# Antibody Fv variants against the WH1 domain of protein phosphatase 4 regulatory subunit 3

The starting design is an antibody Fv that sits across the strands and adjoining loops of the WH1 domain of serine/threonine-protein phosphatase 4 regulatory subunit 3 from Tetraodon nigroviridis.

Target: MTDTRRRVKVYTLNEDRQWDDRGTGHVSSGYVERFKGTSLLVRAESDGSLLLESKINPNTAYQKQQDTLIVWSEAENYDLALSFQEKAGCDEIWEKICQV

Starting design: VH: QVQLVQSGAEVKKPGASVKVSCKGSGYTFTNNGLHWVRQAPGQRLEWIGEIFPRSGKTYYNQKFKGRVTLTVDISASTAYMELSSLRSEDTAVYYCARPRTENAYSSDLEVWGQGTLVTVSS VL: DVVMTQSPLSLPVTPGEPASISCRSSQSLLVLFFNYGLNWYLQKPGQSPQLLIYGASNRASGVPDRFSGSGSGTDFTLKISRVEAEDVGVYYCMQYYQFPLTFGQGTKVEIK

Structure prediction before any mutation:
Amino acid sequence: MTDTRRRVKVYTLNEDRQWDDRGTGHVSSGYVERFKGTSLLVRAESDGSLLLESKINPNTAYQKQQDTLIVWSEAENYDLALSFQEKAGCDEIWEKICQV
Amino acid sequence: QVQLVQSGAEVKKPGASVKVSCKGSGYTFTNNGLHWVRQAPGQRLEWIGEIFPRSGKTYYNQKFKGRVTLTVDISASTAYMELSSLRSEDTAVYYCARPRTENAYSSDLEVWGQGTLVTVSS
Amino acid sequence: DVVMTQSPLSLPVTPGEPASISCRSSQSLLVLFFNYGLNWYLQKPGQSPQLLIYGASNRASGVPDRFSGSGSGTDFTLKISRVEAEDVGVYYCMQYYQFPLTFGQGTKVEIK
Repeated sequence: MTDTRRRVKVYTLNEDRQWDDRGTGHVSSGYVERFKGTSLLVRAESDGSLLLESKINPNTAYQKQQDTLIVWSEAENYDLALSFQEKAGCDEIWEKICQV
Repeated sequence: QVQLVQSGAEVKKPGASVKVSCKGSGYTFTNNGLHWVRQAPGQRLEWIGEIFPRSGKTYYNQKFKGRVTLTVDISASTAYMELSSLRSEDTAVYYCARPRTENAYSSDLEVWGQGTLVTVSS
Repeated sequence: DVVMTQSPLSLPVTPGEPASISCRSSQSLLVLFFNYGLNWYLQKPGQSPQLLIYGASNRASGVPDRFSGSGSGTDFTLKISRVEAEDVGVYYCMQYYQFPLTFGQGTKVEIK
């Protein structure tokens, strides 16, 4: 399976201000009943586990950088980044974020 | 009109402590980290530390280890910097400053308080 | 600590002429996927610092387009395409790649 459009690496900012690679997976957006809202989900390539489940919050300052990165704060002092393999995938997820 | 308004000038003797306040307005106080920076006369700017208001998590420049304490009062939208065991070389203007965004990694200090002169003399 | 070194430390300028300030860091400021962890500030006489450039090359809100930043790795430059009288003051670079955040020595720009 080579769905490169949705392929991302998930990064988190650590205490030393360095970005930790949390794994590679495929991002999607969809409604999650528990959050009562549209959310970002990343399923790990390695075992299908959930690397990310994050409600899209209209008050969060999401940033798109260098055409392939989406960066935001999930919570105070908890930054996340999605690094997309392809610009088109980044743009699609960005549009979903903007629609909320 | 995001603003940071600081408390007034202080004159202290060596060995005393000083507590400078910084009140934020025009934004949600808990959304951004808050930094403290000082500048001695004719010297470069010097970073003191950062506090994240919601959790109270702090990061300090080790140069000030044991002498500086950063705190917040969320209900008053006010941050405090306390510096103890003052020396003459602590004479400086002390600034609070807020990053442009809520991202923890961002320290592009966009909003600055007006500064608070602390003079340490015998 | 990351050491930030500016040159020149004093820069007398004629209004209307370009100016250029150099900043060198003791290690690379590359953030993995982002711009460089480097800012430029202007401190006008008697005022608080003002953010001019963030991420090495992005102008802050309200900053005139005569200011530009460039550079990579350890070498960064702030340029003023046409200096105006209001541009006088001390310019600082600052790294935010790692704690503690550190500033350069400053470059005093003054009208000659």

Numbering is sequential along each chain, and residues given without a chain belong to the target. Heavy-chain CDR-H2 meets target loop residues Glu15, Glu76 and Asn77. CDR-H3 lies on the strands, hydrogen-bonding to target Arg17, Gln63, Ser73 and Asp79. Light-chain CDR-L1 covers a largely hydrophobic target patch around Tyr11, Trp19 and Leu69, while CDR-L3 meets Arg17 and Gln18.

All structures and outcomes here are computed, and none comes from an assay. Each design is compared with its parent, the best design up to that point.

## Design 1: leucine in place of light-chain Tyr97

Leucine in place of light-chain Tyr97 leaves predicted affinity about the same. The CDR-L3 tyrosine lies against target Gln18 and hydrogen-bonds to it, whereas leucine only grazes Arg17 and Gln18. New contacts from heavy-chain Arg100 and Thr101 to target Gln63 may offset the loss. The edit is not kept.

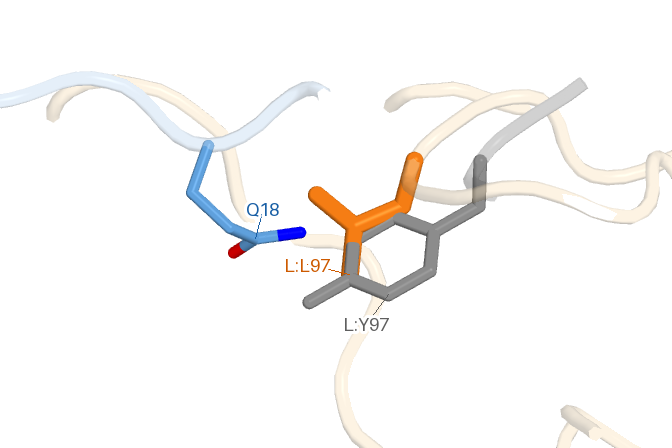
Leucine (orange) in place of light-chain Tyr97 (gray), with target Gln18 in blue. Here and below, any dashes link polar atoms that lie close in one sampled model; some don't hold up in repeat predictions, and the text doesn't count them.

## Design 2: phenylalanine in place of heavy-chain Asn103

Phenylalanine in place of heavy-chain Asn103 is predicted to strengthen binding. This CDR-H3 position gives up hydrogen bonds to target Gln63 and Ser73, and the ring settles against Gln63, Val71, Trp72 and Asp79. Covering this partly nonpolar strand surface appears to be worth more than the polar bonds. This design becomes the parent.

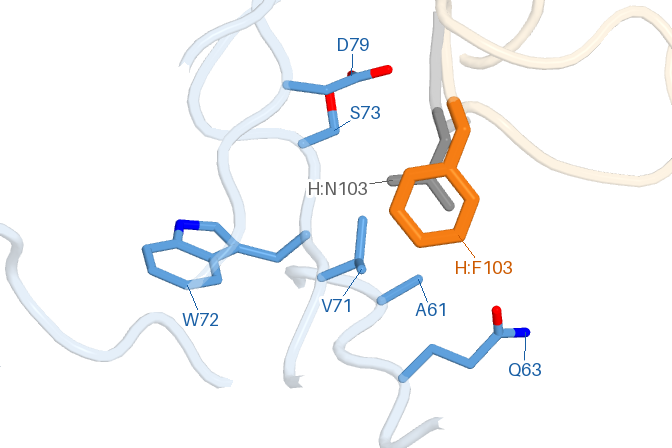
Phenylalanine in place of heavy-chain Asn103, with target Gln63, Val71, Trp72, Ser73 and Asp79.

## Design 3: leucine in place of heavy-chain Phe52

With leucine in place of heavy-chain Phe52, predicted affinity increases greatly. The CDR-H2 ring touches target Arg17, Glu76 and Asn77. Leucine keeps the latter two, and heavy-chain Tyr59 and Ala104 now rest against Arg17. The smaller side chain may let its neighbors fit more closely, although contacts with target Ala61 and Gln18 are lost. The edit is carried forward.

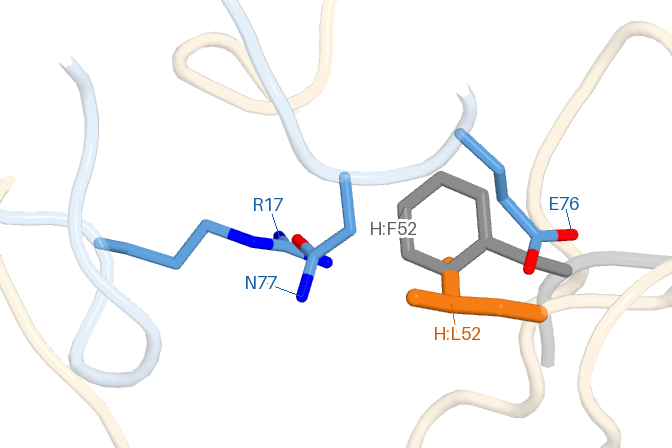
Leucine in place of heavy-chain Phe52, beside target Arg17, Glu76 and Asn77.

## Design 4: aspartate in place of heavy-chain Lys57

Aspartate in place of heavy-chain Lys57 is computed to be highly unfavorable. The CDR-H2 lysine forms a salt bridge with target Glu15, so reversing the charge probably turns attraction into repulsion. The variant cannot be placed reliably on the target, leaving its contacts unknown. The parent stands.

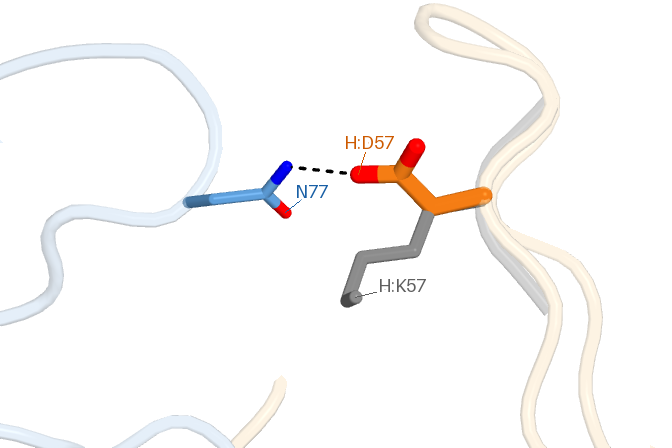
Aspartate in place of heavy-chain Lys57, with the parent overlaid on the new pose and target Asn77 drawn.

## Design 5: glycine in place of light-chain Phe34

The predicted effect of glycine in place of light-chain Phe34 is neutral. In the parent, this CDR-L1 ring leans on target Gln66, to which glycine instead makes a backbone hydrogen bond. Light-chain Phe33 loses its packing and light-chain Tyr97 regains a hydrogen bond to target Gln18, so gains and losses may balance. The edit is not adopted.

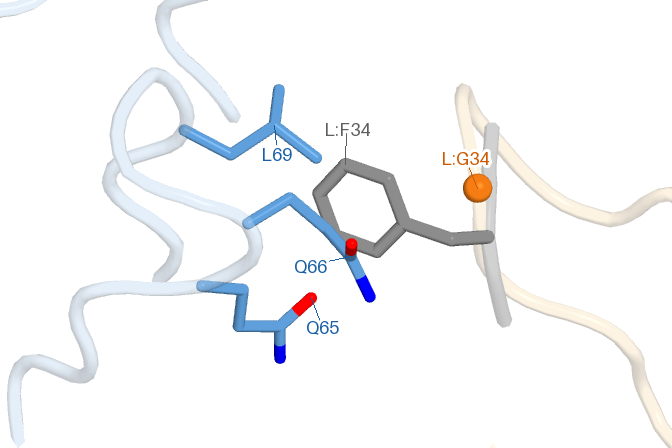
Glycine in place of light-chain Phe34, near target Gln65, Gln66 and Leu69.

## Design 6: tyrosine in place of heavy-chain Leu52

Tyrosine in place of heavy-chain Leu52 is predicted to weaken binding. It keeps contact with target Glu76 and Asn77 and adds a hydrogen bond to the latter, but heavy-chain Arg54 and Tyr59 lose their packing against Glu76 and Arg17, respectively. As with phenylalanine, an aromatic ring seems to hinder its neighbors. Leucine stays.

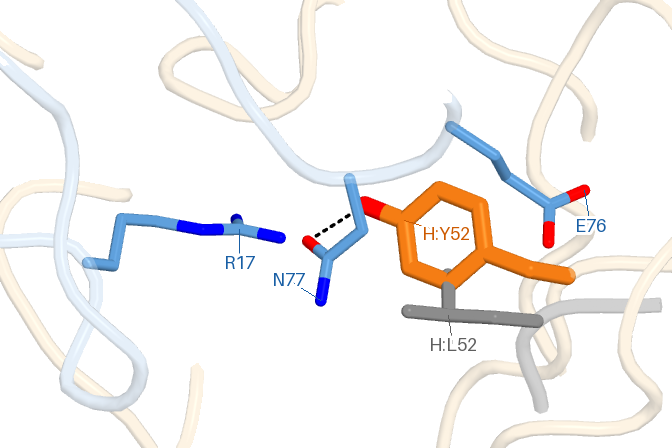
Tyrosine in place of heavy-chain Leu52, with target Arg17, Glu76 and Asn77.

## Design 7: leucine in place of heavy-chain Phe103

Leucine in place of heavy-chain Phe103 has a positive predicted effect. It retains the ring's contacts with target Gln63, Val71, Trp72 and Asp79 and adds Ser73, suggesting that a branched aliphatic side chain follows this surface better than a flat ring. This design is the new parent.

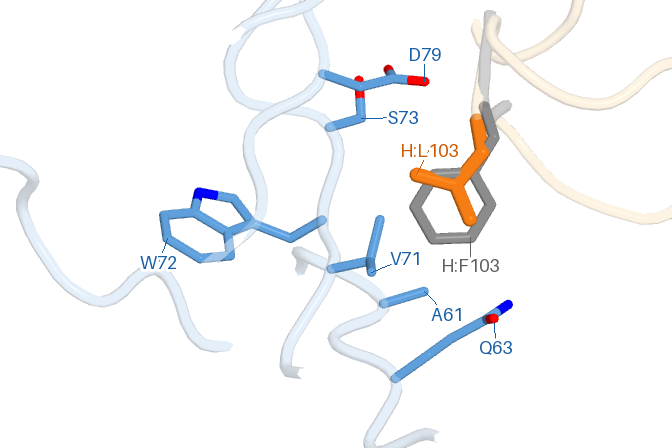
Leucine in place of heavy-chain Phe103, among target Gln63, Val71, Trp72, Ser73 and Asp79.

## Design 8: glycine in place of light-chain Phe34

On this parent, glycine in place of light-chain Phe34 is predicted to weaken binding sharply. The ring only brushes target Gln66, and the variant has no reliable pose, so contacts do not explain the difference from design 5. An edit tolerated in one background need not be tolerated in another. The parent is retained.

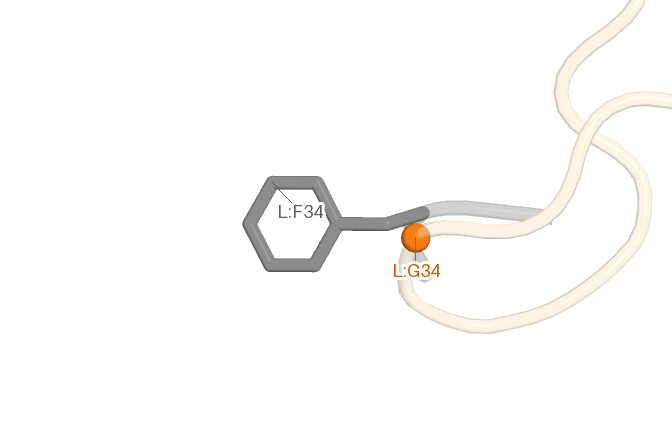
Glycine in place of light-chain Phe34, with the parent overlaid on the new pose and no target residue close enough to draw.

## Design 9: serine in place of light-chain Phe34

Predicted affinity is essentially unchanged with serine in place of light-chain Phe34. Serine sits against target Gln66, which the ring scarcely reaches. Aromatic bulk thus seems dispensable here, and the effect of glycine in design 8 might reflect added loop flexibility. The edit is not kept.

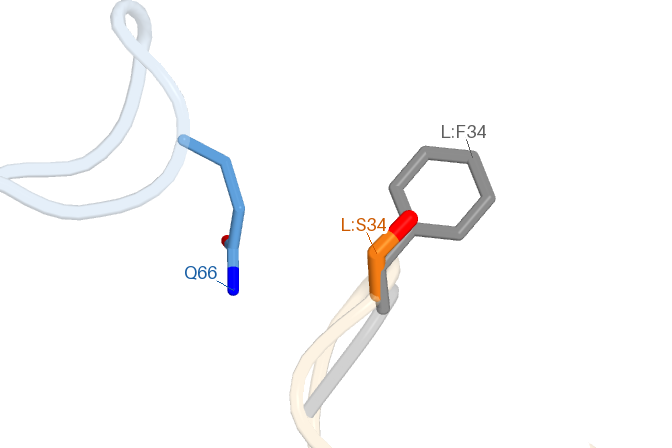
Serine in place of light-chain Phe34, next to target Gln66.

## Design 10: tyrosine in place of heavy-chain Leu103

The predicted effect of tyrosine in place of heavy-chain Leu103 is strongly negative. Leucine fits against the target strands around Val71 and Trp72, while the variant yields no dependable pose. Since phenylalanine is accommodated here, the added hydroxyl may lack room or a polar partner. Leucine remains.

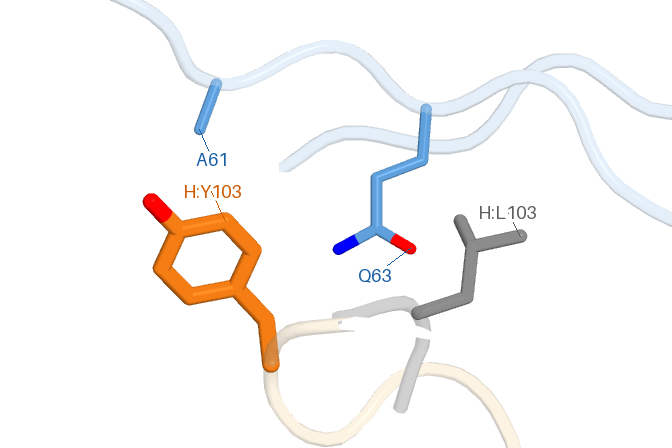
Tyrosine in place of heavy-chain Leu103, with the parent overlaid on the new pose and target Ala61 and Gln63 drawn.

## Design 11: lysine in place of heavy-chain Leu52

With lysine in place of heavy-chain Leu52, predicted affinity decreases. Lysine likewise touches target Glu76 and Asn77 but forms no salt bridge. The bridges from heavy-chain Glu50 to target Arg17 and from heavy-chain Lys57 to target Glu15 disappear, suggesting that the extra charge disturbs existing pairs. The edit is dropped.

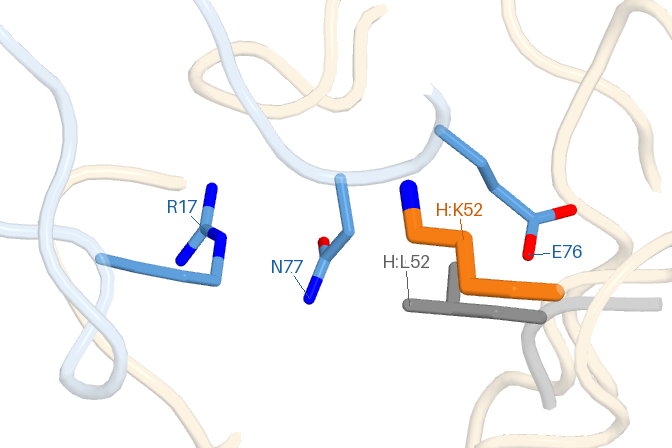
Lysine in place of heavy-chain Leu52, near target Arg17, Glu76 and Asn77.

## Design 12: aspartate in place of heavy-chain Leu52

Aspartate in place of heavy-chain Leu52 is computed to be very unfavorable. A hydrogen bond to target Asn77 replaces leucine's packing, and heavy-chain Arg54 and Ser55 lose their hydrogen bonds to target Glu76. Repulsion between the carboxylates plausibly loosens CDR-H2. The parent is unchanged.

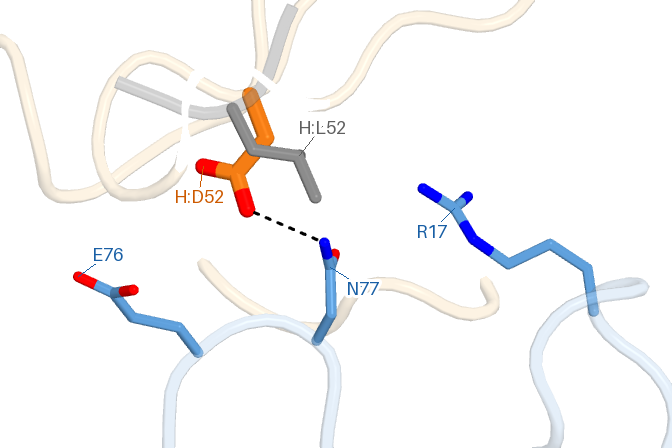
Aspartate in place of heavy-chain Leu52, with target Arg17, Glu76 and Asn77.

## Design 13: isoleucine in place of heavy-chain Glu102

Isoleucine in place of heavy-chain Glu102 is predicted to weaken binding slightly. This CDR-H3 position still touches target Ser73, but a hydrocarbon side chain cannot reproduce glutamate's hydrogen bond to the Ala61 backbone, which may account for the small cost. Glutamate is retained.

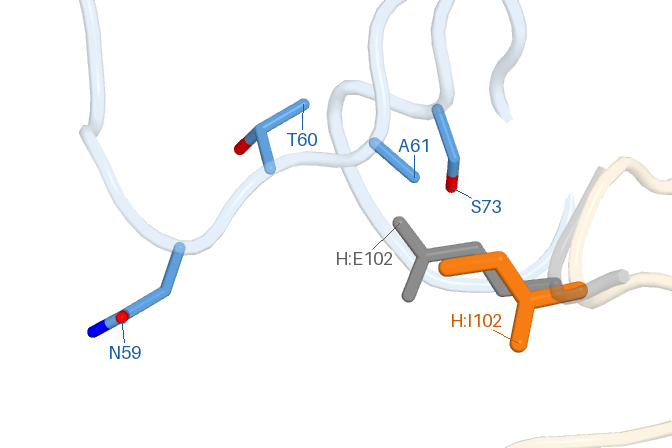
Isoleucine in place of heavy-chain Glu102, near target Asn59, Thr60, Ala61 and Ser73.

## Design 14: isoleucine in place of light-chain Phe33

Isoleucine in place of light-chain Phe33 has a negative predicted effect. Both side chains contact target Tyr11, Leu69 and Ser83 from CDR-L1. The losses lie elsewhere, including the bonds from heavy-chain Lys57 and Tyr59 to target Glu15, so the ring may help orient the whole Fv. Phenylalanine stays.

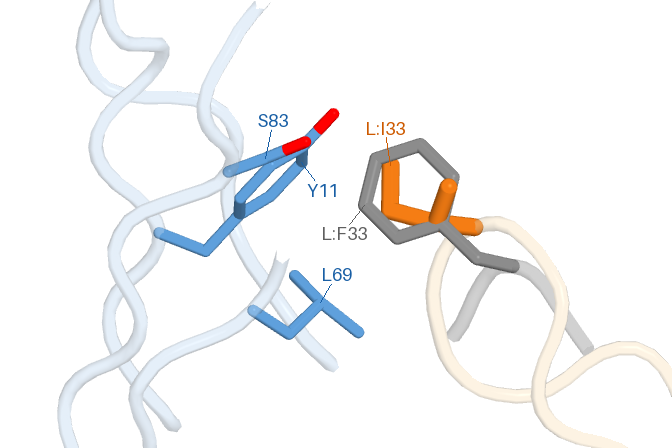
Isoleucine in place of light-chain Phe33, with target Tyr11, Leu69 and Ser83.

## Design 15: asparagine in place of light-chain Tyr36

Asparagine in place of light-chain Tyr36 is computed to be roughly neutral. Neither residue makes lasting contact with the target from this CDR-L1 position. Light-chain Phe34 gains contact with target Gln65 while light-chain Phe33 leaves Tyr11 and Ser83, among shifts that apparently cancel. The edit is not kept.

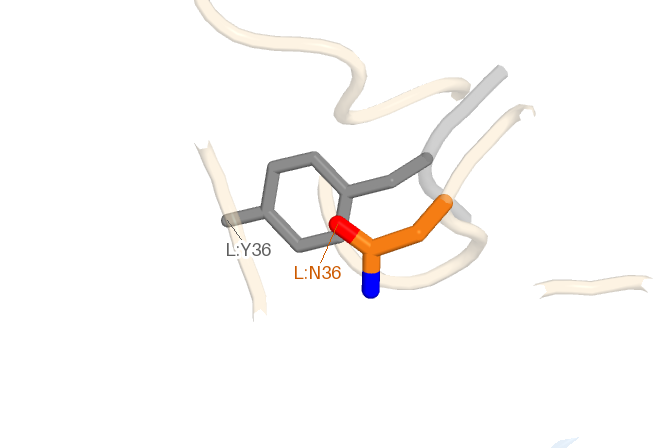
Asparagine in place of light-chain Tyr36, with no target residue near enough to draw.

## The resulting design and the target's preferences

Design 7 is the best overall. It carries leucine in place of both heavy-chain Phe52 and heavy-chain Asn103, and is predicted to bind far more strongly than the starting design.

Final design: VH: QVQLVQSGAEVKKPGASVKVSCKGSGYTFTNNGLHWVRQAPGQRLEWIGEILPRSGKTYYNQKFKGRVTLTVDISASTAYMELSSLRSEDTAVYYCARPRTELAYSSDLEVWGQGTLVTVSS VL: DVVMTQSPLSLPVTPGEPASISCRSSQSLLVLFFNYGLNWYLQKPGQSPQLLIYGASNRASGVPDRFSGSGSGTDFTLKISRVEAEDVGVYYCMQYYQFPLTFGQGTKVEIK

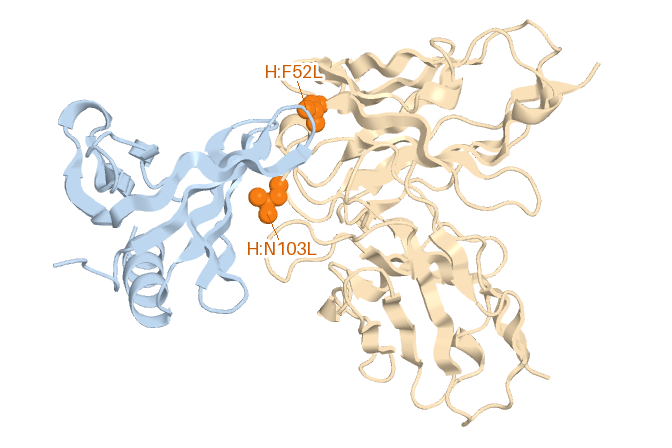
The final complex, with the target pale blue, the Fv pale orange and side chains that differ from the start as orange spheres.

The predictions favor medium-sized aliphatic side chains at two sites: heavy-chain Leu52 against target Glu76 and Asn77, and heavy-chain Leu103 on the strands around Val71 and Trp72. They also favor keeping positively charged heavy-chain Lys57 opposite target Glu15, aromatic light-chain Phe33 on target Tyr11 and Leu69, and, more weakly, the hydrogen-bonding heavy-chain Glu102.

They disfavor aromatic or charged residues at heavy-chain position 52, tyrosine at heavy-chain position 103 and an acid at heavy-chain position 57. Light-chain positions 34, 36 and 97 accept smaller side chains without predicted gain, although glycine at the first of these can be costly, depending on the parent.